# Binder substitutions against a Brachyspira rhamnan synthesis F family protein

Target, a rhamnan synthesis F family protein from Brachyspira (possibly one domain of it): MKRLAIFAGYDKDNIIDDYVVYYIKELKKVADIVYVCNCNMLESELDKISSYCIHIINGRHGEYDFGSYKRGFIYVRNNKIIFDYDYLLLCNDSNFGPFIPFENMF

Starting binder, a nanobody numbered sequentially from its first residue: QVQLQESGGGLVQAGGSLRLSCAASGSVRSFNTMTWYRQAPGKQREWVATMNASGSARYASSVEGRFTLSRDNAKNTVYLQMNSLKPEDTAVYYCNLNHRGKDYWGQGTQVTVSS

The two are predicted to dock like this:
Amino acid sequence: MKRLAIFAGYDKDNIIDDYVVYYIKELKKVADIVYVCNCNMLESELDKISSYCIHIINGRHGEYDFGSYKRGFIYVRNNKIIFDYDYLLLCNDSNFGPFIPFENMF
Amino acid sequence: QVQLQESGGGLVQAGGSLRLSCAASGSVRSFNTMTWYRQAPGKQREWVATMNASGSARYASSVEGRFTLSRDNAKNTVYLQMNSLKPEDTAVYYCNLNHRGKDYWGQGTQVTVSS
Repeated sequence: MKRLAIFAGYDKDNIIDDYVVYYIKELKKVADIVYVCNCNMLESELDKISSYCIHIINGRHGEYDFGSYKRGFIYVRNNKIIFDYDYLLLCNDSNFGPFIPFENMF
Repeated sequence: QVQLQESGGGLVQAGGSLRLSCAASGSVRSFNTMTWYRQAPGKQREWVATMNASGSARYASSVEGRFTLSRDNAKNTVYLQMNSLKPEDTAVYYCNLNHRGKDYWGQGTQVTVSS
């Protein structure tokens, strides 16, 4: 069972806290990760998680978590990545988000 | 800045092999996510394979078992070994570097697989 996670990242100080790094590290065990910021994350902070992700999108878009999920989904759809996965996870630092079977998305 | 140069494309018969290279130059070094994409005429660009900064590789199901990523960190180069090539593998292959949330692209290299 292949899982793709879109992780919505945000921090008012543009850092990635240790508990988020731990969460991402554990999430990588069960999913491939696209990390999408809604802030201008410091580049050195992104180095903390780059080993666990297949793609990172940085920058403030101002649309909260749903804006991040939208941008991650557009990336994986436009590059036909999503078709190689059975489940899509929508995650942030507080939860794993809902599982959405890809049959229901197509 | 960062420049990517793909090489190794060409014409090959079905069942043959090619080795693509993507060399990165400029200010960007290790801790890079390197991805190969391909795009056939009139089709949407599609993901082929990704190697993250730890050296872990992921492959599209259409190429898994036939294509292999490797990396030479001293040369800042990622290789895509393509074995058992099929006509459906015919495309322009693009290298992408995703580094600290920024994307850098090469110009692409043509791979043509004849029947």

All structures and binding outcomes reported here were computed, and none was measured in an experiment.

## Phe31Asn/Asn98Asp/Arg100His

The Phe31Asn/Asn98Asp/Arg100His variant of this binder was predicted to bind the target far less tightly than the starting design, which remained the template. In the template, Phe31 in CDR1 only grazed target Ser50. In CDR3, the Asn98 side chain hydrogen-bonded to the backbone of target Ile56 and packed against His55, while Arg100 formed salt bridges with target Glu43 and Asp47. The model found no reliable placement for the candidate. Weaker charge pairing by histidine may have contributed, but the three substitutions were not separated.

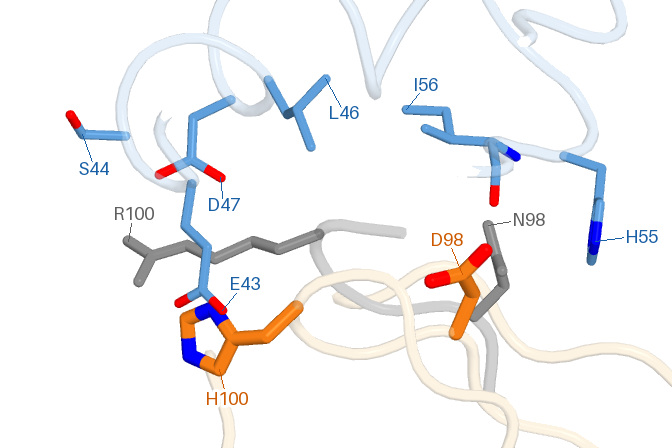
Close-up of Arg100His and Asn98Asp laid onto the earlier design's pose, with the old side chains in gray, the new ones in orange, and target residues including Glu43, Asp47, His55 and Ile56 in blue. In every panel, a dashed line is a polar contact in that particular model; the description keeps to bonds found in a majority of the models.

## Tyr59Leu

The predicted effect of Tyr59Leu on target engagement was a reduction relative to the template, which was kept. Tyr59, in CDR2, had made only slight contact with target Lys2, and Leu59 made no lasting contact. Other binder residues lost more: Glu46 its salt bridge with target Lys80, Thr50 its packing on Ile54, and Asn52 its hydrogen bond to the Ser51 backbone. The contacts did not show why a change at position 59 should disturb these.

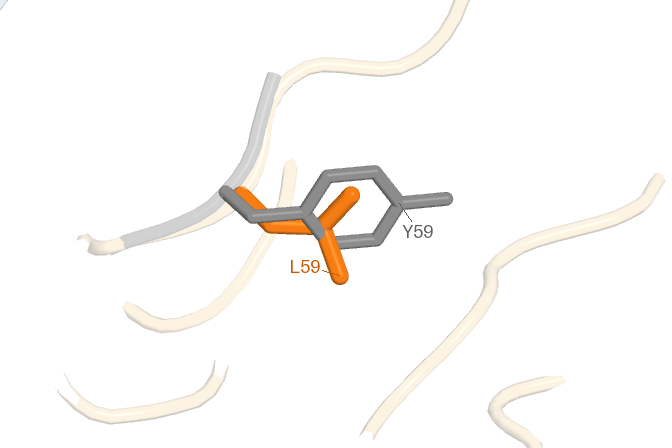
Close-up of Tyr59Leu, with the old binder laid onto the new pose and no target residue near enough to be drawn.

## Ser54Phe/Arg58Ile/Gly101Asn

Basically, Ser54Phe/Arg58Ile/Gly101Asn pushed predicted binding sharply downward, and the template stayed in place. Two of the sites lay in CDR2: Ser54 touched target Ser51 lightly, and Arg58 packed on target Asp32 and formed a salt bridge with it, despite having Lys28 nearby. Gly101, in CDR3, brushed Leu46, Ile56, Ile57 and Asn58. No dependable pose emerged for the candidate. Isoleucine cannot replace arginine's charge opposite Asp32, a plausible part of the loss, though the individual contributions remained unknown.

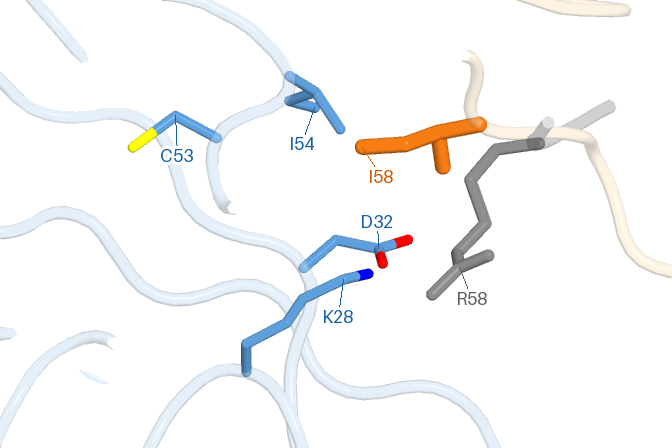
Close-up of Arg58Ile, with target residues Lys28, Asp32, Cys53 and Ile54 drawn.

## Asn52Val

The Asn52Val form of the binder was modelled to grip the target more tightly, and it became the template. Asn52, in CDR2, had used its side chain to hydrogen-bond to the backbone of target Ser51. Val52 gave up that bond and packed on target Ile54 instead. The likely reason is that a nonpolar side chain was better suited to the nonpolar surface of Ile54.

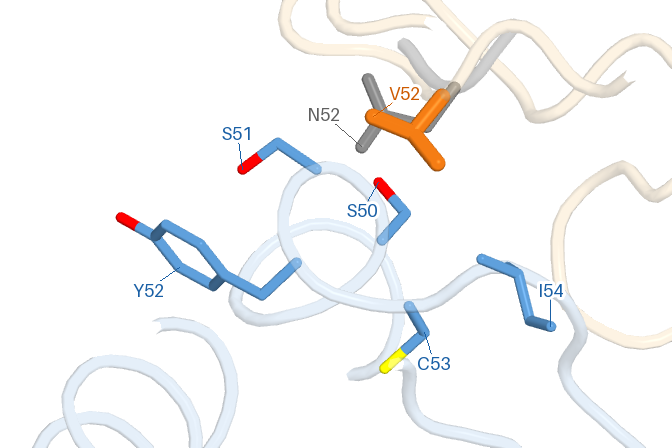
Close-up of Asn52Val, with target residues Ser50, Ser51, Tyr52, Cys53 and Ile54 drawn.

## Val52Ala/Ser56Asp/Arg100Gly

Predicted binding strength for the Val52Ala/Ser56Asp/Arg100Gly variant seemed about level with that of the template, which was retained. Ala52 lost the packing on target Ile54 and only skimmed Cys53. Gly100 gave up the salt bridges with target Glu43 and Asp47. In return, Asp56, in CDR2, formed a salt bridge with target Lys28 where Ser56 had made no steady contact, and the backbone of Gly101 paired with that of target Asn58. The new contacts may have offset the lost ones, but the combination did not reveal the share of each.

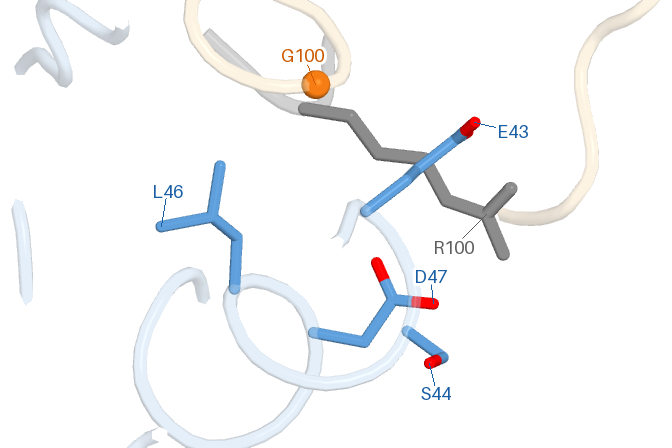
Close-up of Arg100Gly, with target residues Glu43, Ser44, Leu46 and Asp47 drawn.

## Arg29Asn/Phe31Lys

The Arg29Asn/Phe31Lys variant of this binder was predicted to bind the target more tightly than the template, and it was carried forward. Both sites lay in CDR1. Arg29 had made no steady contact, whereas Asn29 hydrogen-bonded to target Asp47. Phe31 had only brushed Ser50, whereas Lys31 packed on Asp47. Val52 and Ser54 also settled against target Ser51, although Arg100 lost its salt bridge with Glu43. Lysine's positive charge probably suited the acidic Asp47, but the two substitutions were not tested apart.

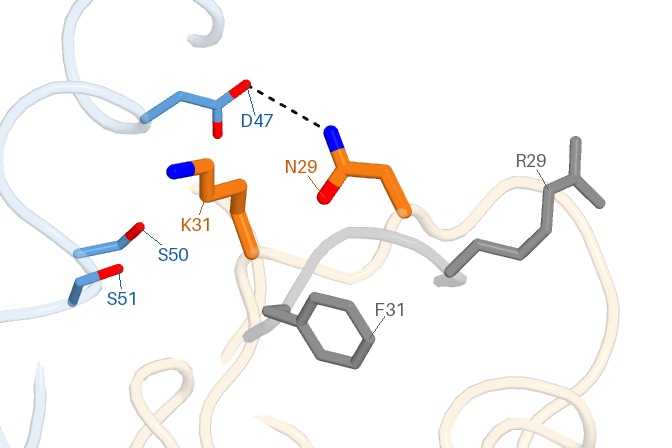
Close-up of Phe31Lys and Arg29Asn, with target residues Asp47, Ser50 and Ser51 drawn.

## Ser54Gln

The predicted effect of Ser54Gln on target engagement was a reduction relative to the template, which did not change. In that template, the Ser54 side chain hydrogen-bonded to the backbone of target Ser51 and packed against the same residue. Gln54 kept only a glancing touch. Asn29 and Lys31 also lost their contacts with target Asp47, while Arg100 regained its salt bridge with Glu43. The longer glutamine probably fitted less well in the space that serine had filled.

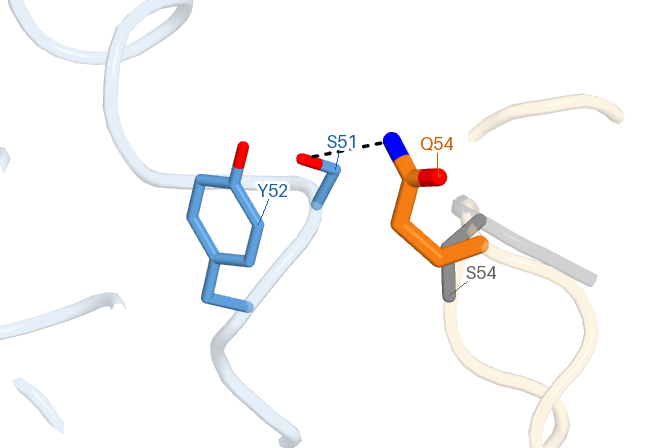
Close-up of Ser54Gln, with target residues Ser51 and Tyr52 drawn.

## Ser54Arg

Basically, Ser54Arg pushed predicted binding downward, so the template was kept. Arg54 replaced serine's hydrogen bond and packing at target Ser51 with light touches on Ser51 and Asp47. Ala53 gained packing on Ser50, but Asn29 and Lys31 again lost their contacts with Asp47. Arginine's size was a likely handicap, and its charge did not secure a salt bridge with Asp47.

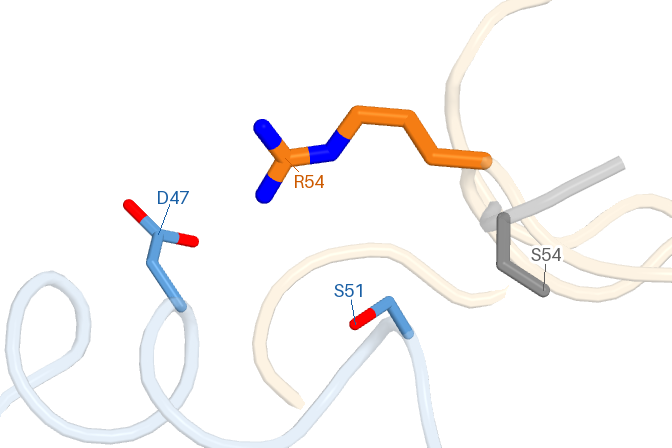
Close-up of Ser54Arg, with target residues Asp47 and Ser51 drawn.

## Tyr59Asp/Lys102Asn

The Tyr59Asp/Lys102Asn form of the binder was modelled to grip the target less tightly, and the template stood. Tyr59 had lightly touched target Lys2, and Asp59 lightly touched Asp84. In CDR3, Lys102 had formed a salt bridge with target Glu43, which Asn102 replaced with a hydrogen bond. The Asp47 contacts of Asn29 and Lys31 disappeared as well. Loss of lysine's charge opposite Glu43 may have mattered, but the pair left this unresolved.

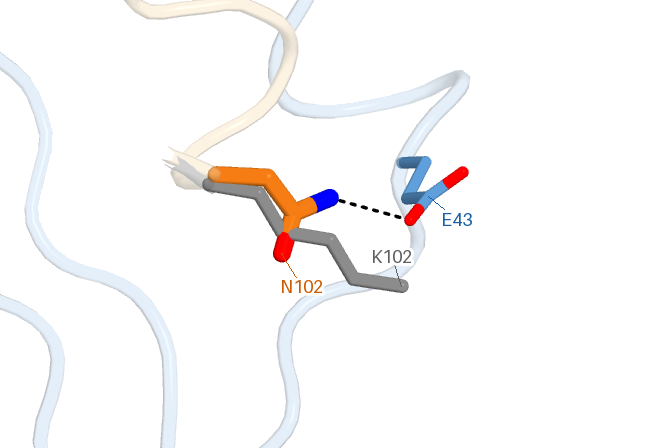
Close-up of Lys102Asn, with target residue Glu43 drawn.

## Val52Met/Ala53Tyr/Gly101Phe

Predicted binding strength for the Val52Met/Ala53Tyr/Gly101Phe variant seemed far lower than for the template, which remained in use. Met52 still packed on target Ile54 but no longer on Ser51. Tyr53 packed on Ser51, and Phe101 on Glu43, Leu46 and Asn58. Arg100 regained a salt bridge with Glu43, whereas Lys102 lost its own and Asn29 released Asp47. The added bulk may have displaced the neighboring loops, though no single substitution could be blamed.

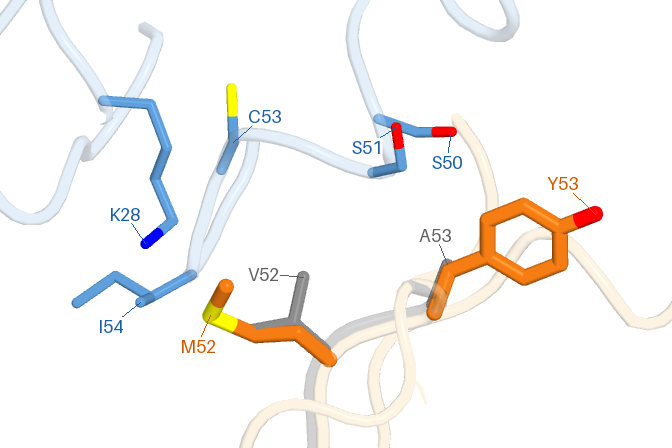
Close-up of Val52Met and Ala53Tyr, with target residues Lys28, Ser50, Ser51, Cys53 and Ile54 drawn.

## Ala53Val/Ser54Gln

The Ala53Val/Ser54Gln variant of this binder was predicted to bind the target less tightly than the template, which was not replaced. Val53 packed on target Ser51, which Ala53 had only grazed. Gln54 packed on Ser51 and Tyr52 and paired with Ser51 through its backbone, but serine's side-chain hydrogen bond was gone. Asn29 lost its bond to Asp47, while Arg100 regained its salt bridge with Glu43. Losing the compact serine was again a plausible cause, with the part played by Val53 unknown.

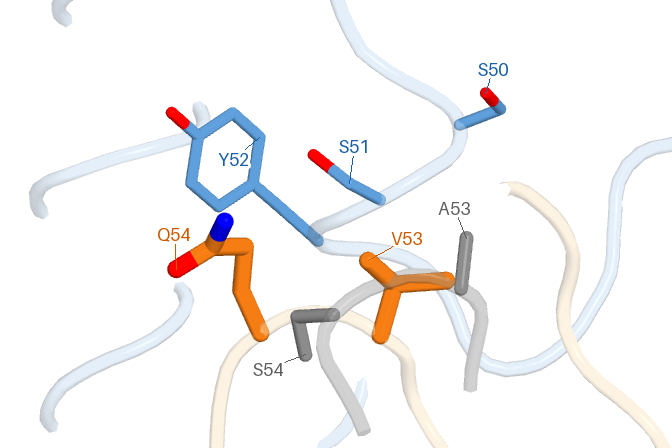
Close-up of Ser54Gln and Ala53Val, with target residues Ser50, Ser51 and Tyr52 drawn.

## Asn29Gly/Lys31Arg/Asn98Pro

The predicted effect of Asn29Gly/Lys31Arg/Asn98Pro on target engagement was a large reduction relative to the template, which was retained. Asn29 had hydrogen-bonded to target Asp47, Lys31 had packed on it, and Asn98 had held His55 and the Ile56 backbone. The model could not place this candidate with confidence. Glycine and proline lack the polar side chains of the asparagines they replaced, a possible cause, but the effects were not separable.

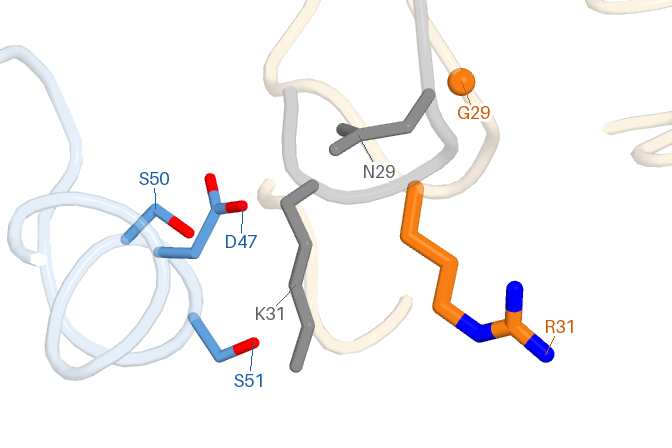
Close-up of Lys31Arg and Asn29Gly laid onto the earlier design's pose, with target residues Asp47, Ser50 and Ser51 drawn.

## Ser54Ala

Basically, Ser54Ala pushed predicted binding sharply downward, leaving the template unchanged. Ala54 still packed on target Ser51 and paired with it through the backbone, but it had no hydroxyl with which to replace serine's side-chain hydrogen bond. Asn29 and Lys31 lost their contacts with Asp47, and Val52 its packing on Ser51. Thr33, Ala53 and Arg100 gained contacts, so the contact changes did not fully explain so large a drop.

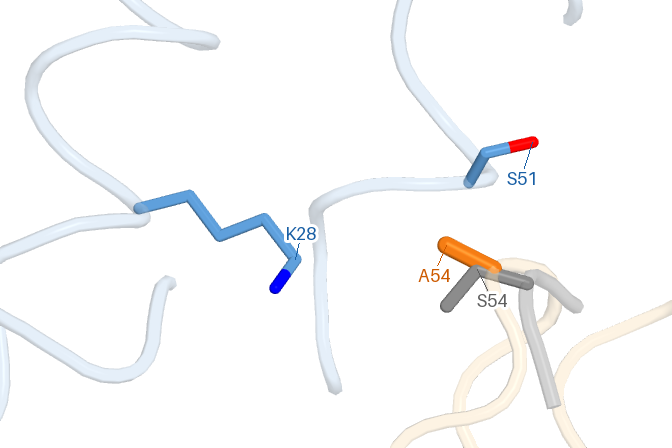
Close-up of Ser54Ala, with target residues Lys28 and Ser51 drawn.

## Thr33Ile/Val52Leu/Ser56Asp

The Thr33Ile/Val52Leu/Ser56Asp form of the binder was modelled to grip the target more tightly, and it became the template. Thr33, in CDR1, had only grazed the target, whereas Ile33 packed on Ser50, Cys53, Ile54, His55 and Ile56. Leu52 extended valine's packing to Tyr52 and Cys53. Asp56 formed a salt bridge with target Lys28, which Ser56 had barely met, and Ala53 paired with Ser50 through the backbone. Greater nonpolar contact and the new charge pair probably both helped, in unknown proportions.

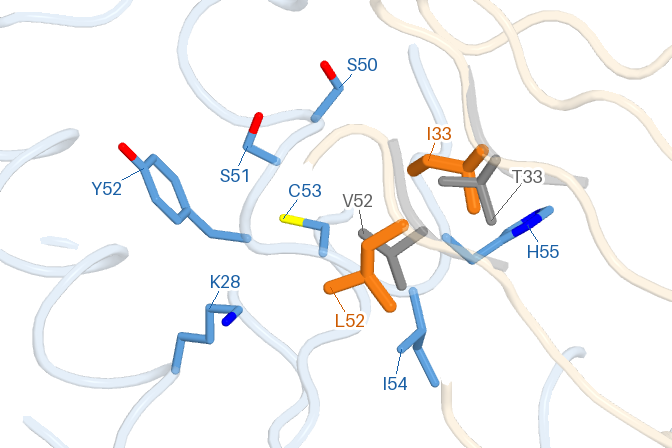
Close-up of Val52Leu and Thr33Ile, with target residues including Ser50, Ser51, Tyr52, Cys53, Ile54 and His55 drawn.

## Asn29Gly/Tyr59His/Asn98Val

Predicted binding strength for the Asn29Gly/Tyr59His/Asn98Val variant seemed far lower than for the template, which was kept. Gly29 lost the hydrogen bond to target Asp47, and His59 lost even tyrosine's slight contact with Lys2. Val98 still packed on His55 but no longer bonded to the Ile56 backbone, as its side chain cannot hydrogen-bond. That loss may have contributed, but the candidate did not isolate it.

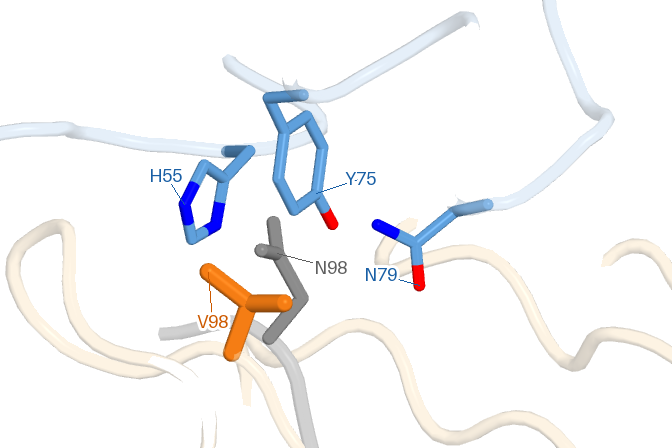
Close-up of Asn98Val, with the old binder laid onto the new pose and target residues His55, Tyr75 and Asn79 drawn.

## Asp56Asn

The Asp56Asn variant of this binder was predicted to bind the target far less tightly than the template, which stayed in place. Asp56 had formed a salt bridge with target Lys28, whereas Asn56, similar in size but uncharged, made no steady contact. Loss of the charge was the likely local cause. Gln44 also lost its bonds to the backbone of Arg77 and Asn78 and its packing on Lys80, which the local change did not explain.

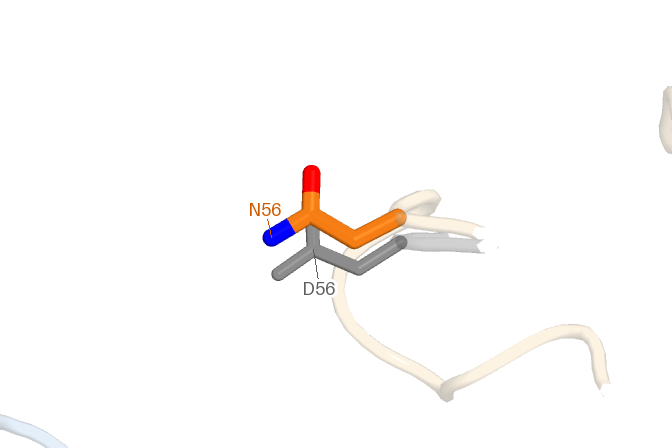
Close-up of Asp56Asn, with the old binder laid onto the new pose and no target residue near enough to be drawn.

## Final design

The best design overall was the template carrying Asn29, Lys31, Ile33, Leu52 and Asp56. It was predicted to bind far more tightly than the starting binder, with a confidently modelled interface.

Final binder: QVQLQESGGGLVQAGGSLRLSCAASGSVNSKNIMTWYRQAPGKQREWVATMLASGDARYASSVEGRFTLSRDNAKNTVYLQMNSLKPEDTAVYYCNLNHRGKDYWGQGTQVTVSS

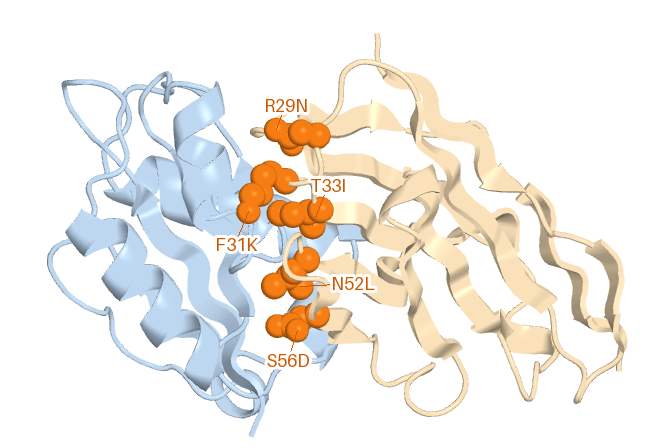
The whole final complex, with the target in pale blue, the binder in pale orange, and the side chains that differ from the starting binder shown as orange spheres.

## What this target wants from a binder

The predictions favored nonpolar side chains at positions 33 and 52, facing the target stretch from Ser50 to Ile56. Valine at 52 was supported on its own; Ile33 and Leu52 were supported only as part of a combination. Serine at 54 had the firmest support, since glutamine, arginine and alanine each lowered predicted binding when substituted alone. A small side chain with a hydroxyl appeared to suit target Ser51.

Charge mattered around this patch. Aspartate at 56 was favored opposite Lys28, and its removal alone was costly. Asn29 and Lys31 were favored together near Asp47. Keeping Arg58 opposite Asp32, and Asn98 beside His55 and Ile56, was the cautious choice, although both were replaced only in combinations. Arg100 paired with acidic residues, yet one combination lacking it held level, so its importance remained uncertain.

The predictions advised against changing Tyr59 to leucine, despite its slight contact, and gave no support to bulkier residues at 53 or 101, which were tried only alongside other substitutions. The framework contacts made by Tyr37, Gln44, Arg45, Glu46, Trp47 and Ser61 were never varied directly, so preserving them was prudent rather than proven.